# Fitting a minibinder to an arginine-rich face of NirD

How does a small protein grip a surface that mixes positive charge with greasy patches? This site on NirD, the small subunit of a nitrite reductase from Actinomycetota, poses that problem with arginines set around nonpolar residues on strands and loops.

Target sequence: MTGRGAAEEWQPICRMAELGVGRGVTALVHGQAVAIFRTPDDVVYALGNHDPFAGHVGGGIAKGIVGRRGTVPYVALPAHRHSFDLRTGRCLDDLQVTVPTYEVRVVEGVVLVGKRFRPGSGAVPDPAPDAPAPGRPARTAPH

Starting binder, 81 residues: GKVVRLRFNDGTEFYVPEDQVPEDVLRELDAGVDESNVSLLDFLYSLMGEEARKAVVAGVRKRRSKDPNVIEYDIKLRPRR

Every structure and binding effect here is computed, not measured. Each candidate is made from, and compared with, the best design so far, called the baseline.

## The pairing strand and its neighbours

Problem: Binder E13 forms a backbone hydrogen bond and a salt bridge with target R68. Does E13A impair predicted binding?

Solution: Yes, severely, and no reliable complex emerges. Alanine keeps its backbone groups, so the missing acidic side chain is the likely cause.

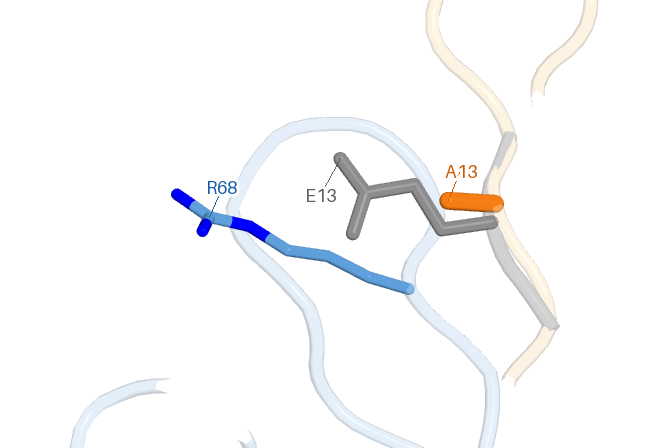
E13A beside target R68, with the old side chain gray, the new one orange and target residues blue. Each close-up shows one of several predicted models, with close polar atoms joined by dashes; the discussion ignores those that don't recur across predictions.

Problem: Binder loop residue D19 pairs with the charge of target R23. In the model, does D19K tighten or loosen the complex?

Solution: It loosens it greatly, leaving the binder's position uncertain. Lysine presumably turns attraction to the arginine into repulsion.

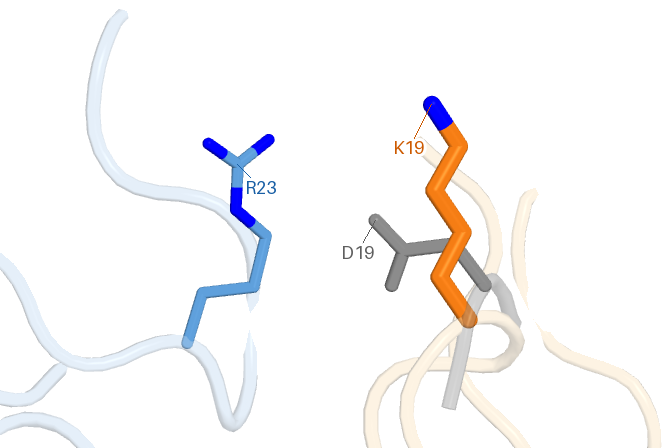
D19K with target R23.

Problem: Binder V3, on the first strand, rests against target V21. Would V3T bind more weakly than the baseline, or more strongly?

Solution: More strongly, by prediction. Threonine hydrogen-bonds to the backbone of target V21, probably helped by adding a hydroxyl while keeping valine's shape. V3T joins the baseline.

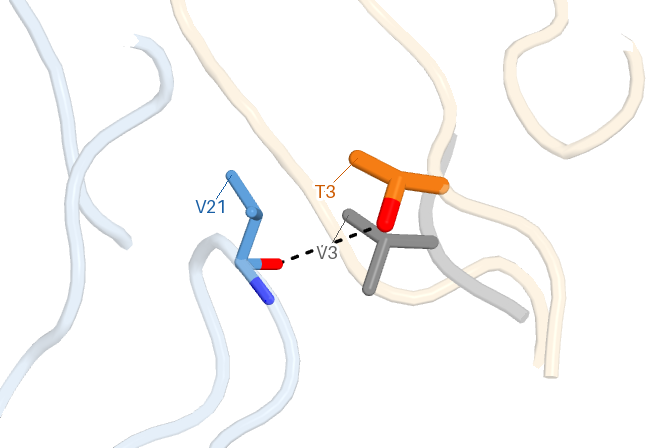
V3T with target V21.

Problem: Binder Y15 lies against target P40, V66 and G67 and pairs backbones with V66, while binder loop residue M48 has no lasting contact. Where does Y15F/M48G land relative to the baseline?

Solution: Above it in the prediction, and both changes are kept. F15 retains the backbone bond and the packing with target P40 and V66, while G48 grazes target R81. Binder E13 now leans on target R68, binder F43 reaches target I65, and the backbone of binder Y45 bonds to target R81, although binder E51 loses its salt bridge to target R69. Phenylalanine may suit the nonpolar patch, or glycine may let the neighbouring helix settle; neither change is tested alone.

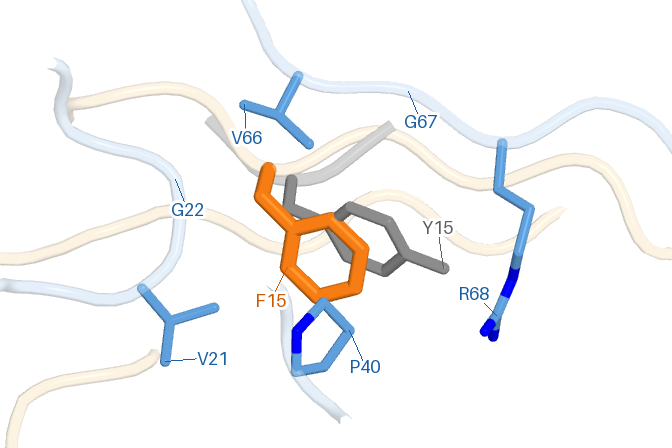
Y15F with target V21, G22, P40, V66, G67 and R68.

Problem: Binder F14 covers target I65, G67 and Y74, and binder E72 makes no consistent contact. Does F14Y/E72L impair computed binding?

Solution: Yes, badly, with no trustworthy pose remaining. The added hydroxyl may fit this patch poorly, but E72L could also disturb the binder's own fold.

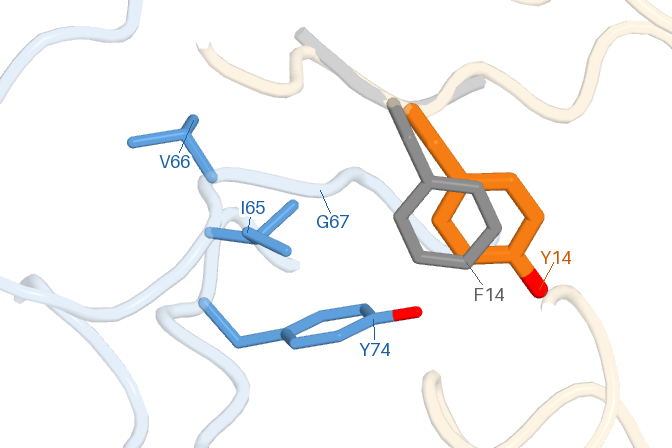
F14Y laid onto the earlier design's pose, with target I65, V66, G67 and Y74.

## The helices facing target R81

Problem: Binder Y45 lies along target R81 and bonds to it through its backbone, while binder L47 nestles against target I65, A76 and P78. Does Y45K/L47I tighten or loosen the modelled complex?

Solution: It loosens it. K45 only brushes target R81, and I47 keeps just target I65. Binder E50 loses its salt bridge to target R81, and binder R53 comes near that like charge. Both the added positive charge and isoleucine's different branching may contribute.

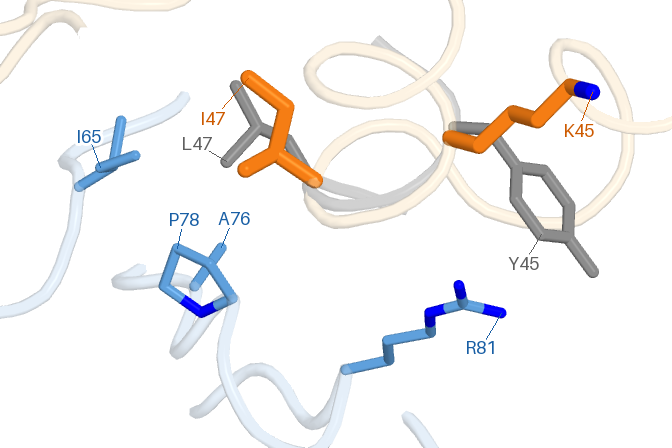
Y45K/L47I with target I65, A76, P78 and R81.

Problem: Binder A52, in the third helix, makes no regular contact with the target. Would A52I bind more weakly or more strongly?

Solution: Far more weakly, the model predicts. I52 also stays clear of the target, yet packing is lost between binder E13 and target R68, binder F43 and target I65, and binder L47 and target A76. Direct contacts do not explain this; the extra bulk may shift the binder's helices.

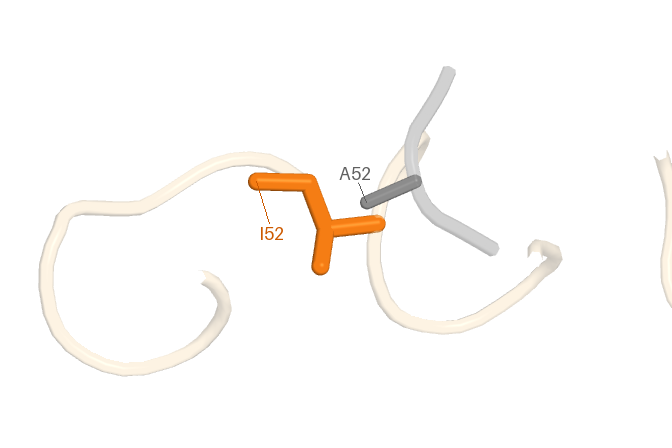
A52I, with no target residue close enough to be drawn.

Problem: Binder Y45 meets target R81 with both side chain and backbone. Where does Y45D land against the baseline?

Solution: Far below it in the computation. D45 forms a salt bridge with target R81, but binder E50 loses its own, binder R53 approaches that arginine, and binder L47 leaves target P78. An opposite charge apparently cannot replace tyrosine's broad contact.

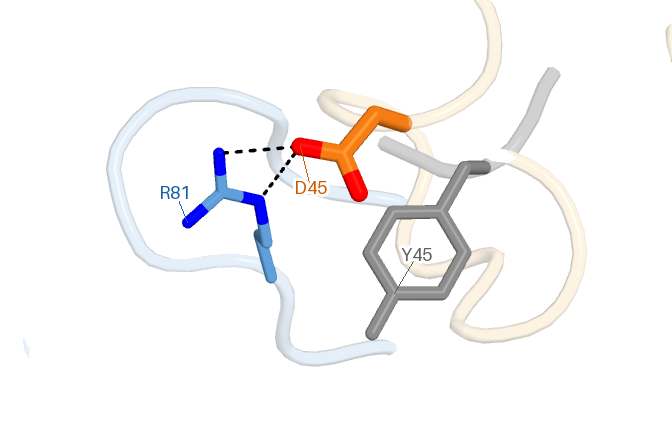
Y45D with target R81.

Problem: Binder Y45 sits against target R81, which binder G48 only skims. Does Y45K/G48P impair predicted binding?

Solution: Yes, it does. K45 keeps the backbone bond and P48 meets target A76, but binder V16 and F43 come off target I65, and binder L47 off target A76. Binder R53 again nears target R81. The lost ring and a stiffer loop are both plausible causes.

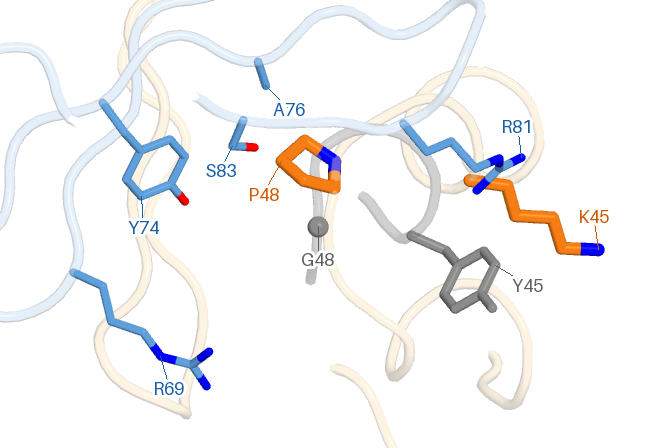
Y45K/G48P with target R69, Y74, A76, R81 and S83.

Problem: The side chain of binder Y45 presses on target R81. In the model, does Y45V tighten or loosen the complex?

Solution: It loosens it sharply. V45 hardly reaches target R81, and binder R53 moves near it. Binder G48 gains a backbone bond to target R69, but binder F14 and F43 lose target I65, and binder L47 loses target A76. Valine seems unable to anchor the helix as the ring does.

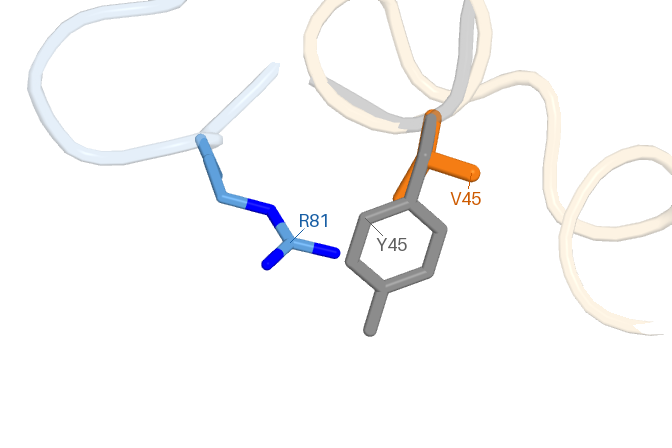
Y45V with target R81.

## The charged and aromatic positions

Problem: Binder E13 holds target R68 by backbone pairing, packing and a salt bridge. Would E13Q bind more weakly or more strongly?

Solution: Much more weakly, by prediction, with no dependable placement. Glutamine is nearly glutamate's size and can still form hydrogen bonds, which points to the negative charge as the feature that matters.

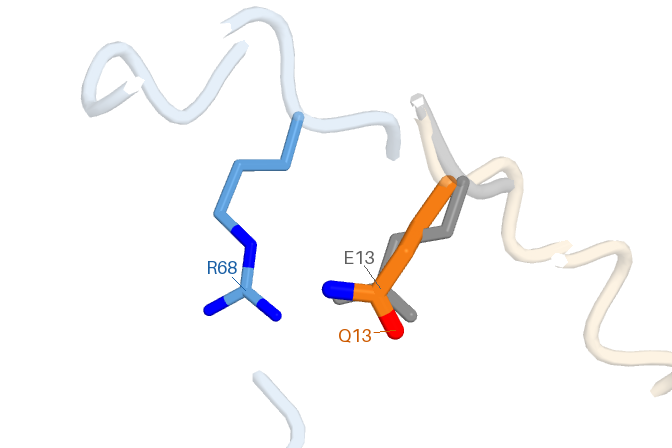
E13Q laid onto the earlier design's pose, with target R68.

Problem: Binder E13 is the salt-bridge partner of target R68. Where does E13R land relative to the baseline?

Solution: Far below it, and the modelled binder docks differently. R13 bonds to the backbone of target E18, touches target V25 and pairs backbones with target T26. Repulsion from target R68 probably disfavors the original arrangement.

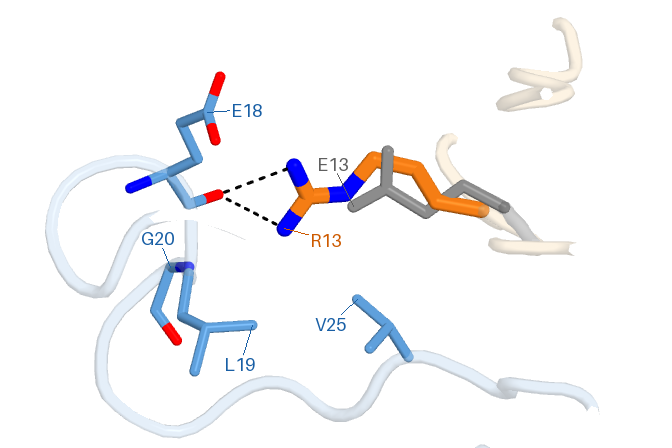
E13R with the old binder laid onto the new pose, showing target E18, L19, G20 and V25.

Problem: Binder F14 spans target I65, G67 and Y74, and binder F43 also rests on target I65. Does F14I/F43L impair computed binding?

Solution: Yes, drastically; the model cannot place the binder with confidence. Smaller aliphatic side chains may leave gaps around target I65, though the two changes cannot be judged separately.

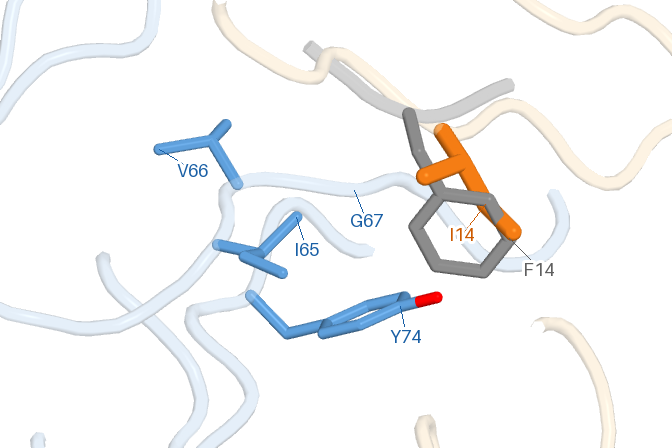
F14I with target I65, V66, G67 and Y74.

Problem: Binder D19 bridges to target R23, and binder Y45 lies along target R81. Does D19F/Y45I tighten or loosen the predicted complex?

Solution: It loosens it so much that no convincing pose is found. Two target arginines lose their original partners at once, and either loss could be responsible.

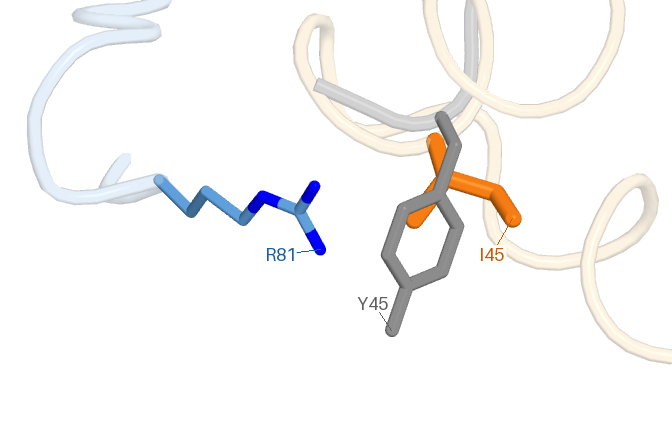
Y45I with target R81.

Problem: Binder F15 contacts target P40 and V66 and pairs backbones with V66, while binder G48 grazes target R81. Would F15V/G48E bind more weakly or more strongly?

Solution: Far more weakly, most likely, as the model settles on no clear complex. Valine may underfill the ring's space, and glutamate may restrict a loop that glycine leaves flexible.

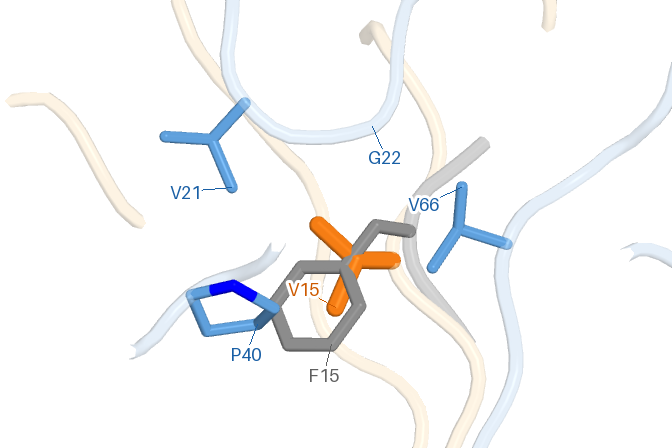
F15V with target V21, G22, P40 and V66.

## The margins of the interface

Problem: Binder T12, on the pairing strand, makes only glancing contact with target R68. Where does T12I land against the baseline?

Solution: Above it in the prediction. I12 settles against target R69. Isoleucine suits a strand, and its larger nonpolar surface probably fits the arginine's hydrocarbon stem. T12I is carried forward.

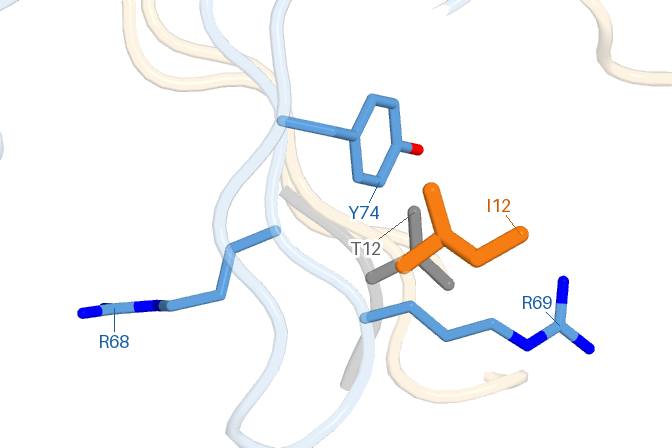
T12I with target R68, R69 and Y74.

Problem: Binder I12 leans on target R69, while binder F15 touches target P40, V66 and R68 and pairs backbones with V66. Does I12E/F15L impair predicted binding?

Solution: Yes, heavily, and the pose becomes unreliable. Glutamate might be expected to suit an arginine, but this pair gives up both isoleucine's packing and the aromatic ring, and either may explain the drop.

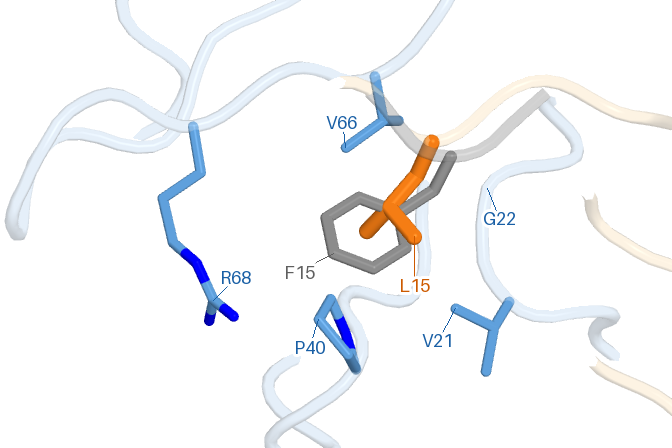
F15L laid onto the earlier design's pose, with target V21, G22, P40, V66 and R68.

Problem: Binder T3 hydrogen-bonds to the backbone of target V21. In the model, does T3L tighten or loosen the complex?

Solution: It loosens it. L3 makes only nonpolar contact with target V21, as the original valine did. Threonine outperforms both, which suggests that the hydrogen bond is worth more here than packing.

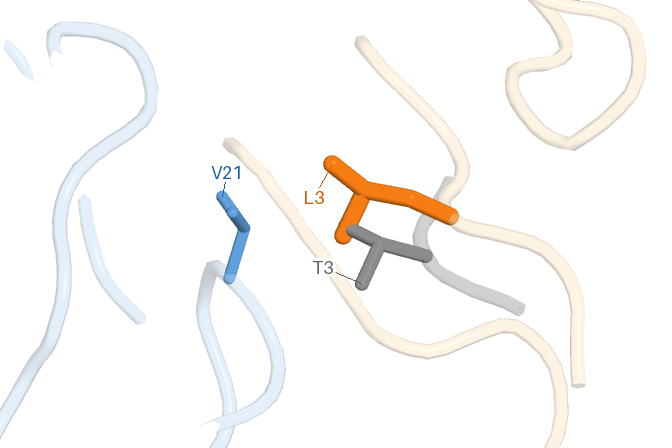
T3L with target V21.

Problem: Binder Y45 rests on target R81 and now hydrogen-bonds to it through both backbone and side chain. Would Y45M bind more weakly or more strongly?

Solution: Much more weakly, by computation. M45 scarcely meets target R81, binder R53 draws near that arginine, and binder L47 slips off target A76 and P78. Length and hydrophobicity seem insufficient without tyrosine's flat ring and hydroxyl.

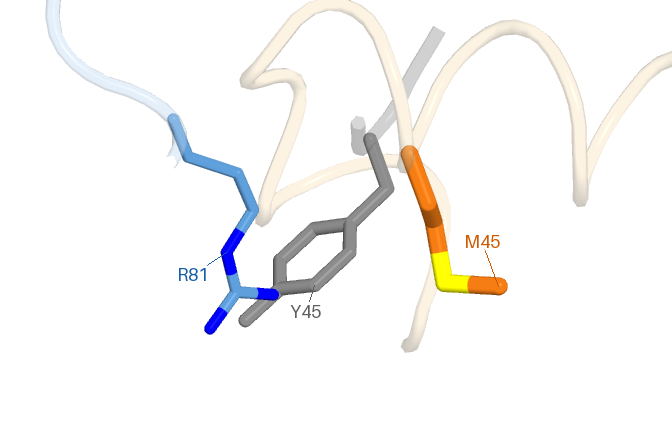
Y45M with target R81.

## The whole interface

The best design carries V3T/T12I/Y15F/M48G. It is predicted to bind far better than the start, with a confidently modelled interface.

Final binder: GKTVRLRFNDGIEFFVPEDQVPEDVLRELDAGVDESNVSLLDFLYSLGGEEARKAVVAGVRKRRSKDPNVIEYDIKLRPRR

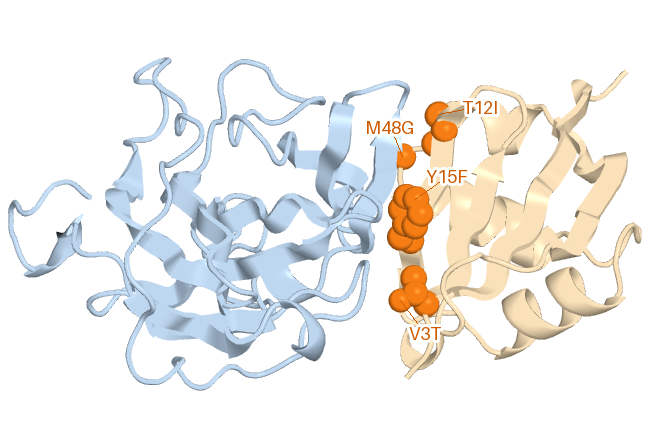
The final complex, with the target pale blue, the binder pale orange and the side chains that differ from the start as orange spheres.

The predictions favor a binder strand that pairs backbones with target V66 and R68, carrying glutamate at 13 for target R68, followed by aspartate at loop position 19 for target R23. Binder F14, V16, F43 and L47 gather around target I65, and binder F15 covers target P40 and V66, though the evidence for these side chains comes only from contacts and paired changes. Target R81 appears to want tyrosine at binder position 45, supported by binder E50. At the margins, the model prefers threonine at 3 for the backbone of target V21 and isoleucine at 12 for target R69.

The predictions argue against removing the charge at binder position 13, reversing it at 13 or 19, or adding bulk at 52. They also disfavor replacing binder Y45, even with an acid, and every candidate that trades away glycine at 48 or an interface phenylalanine fares worse, although always alongside another change.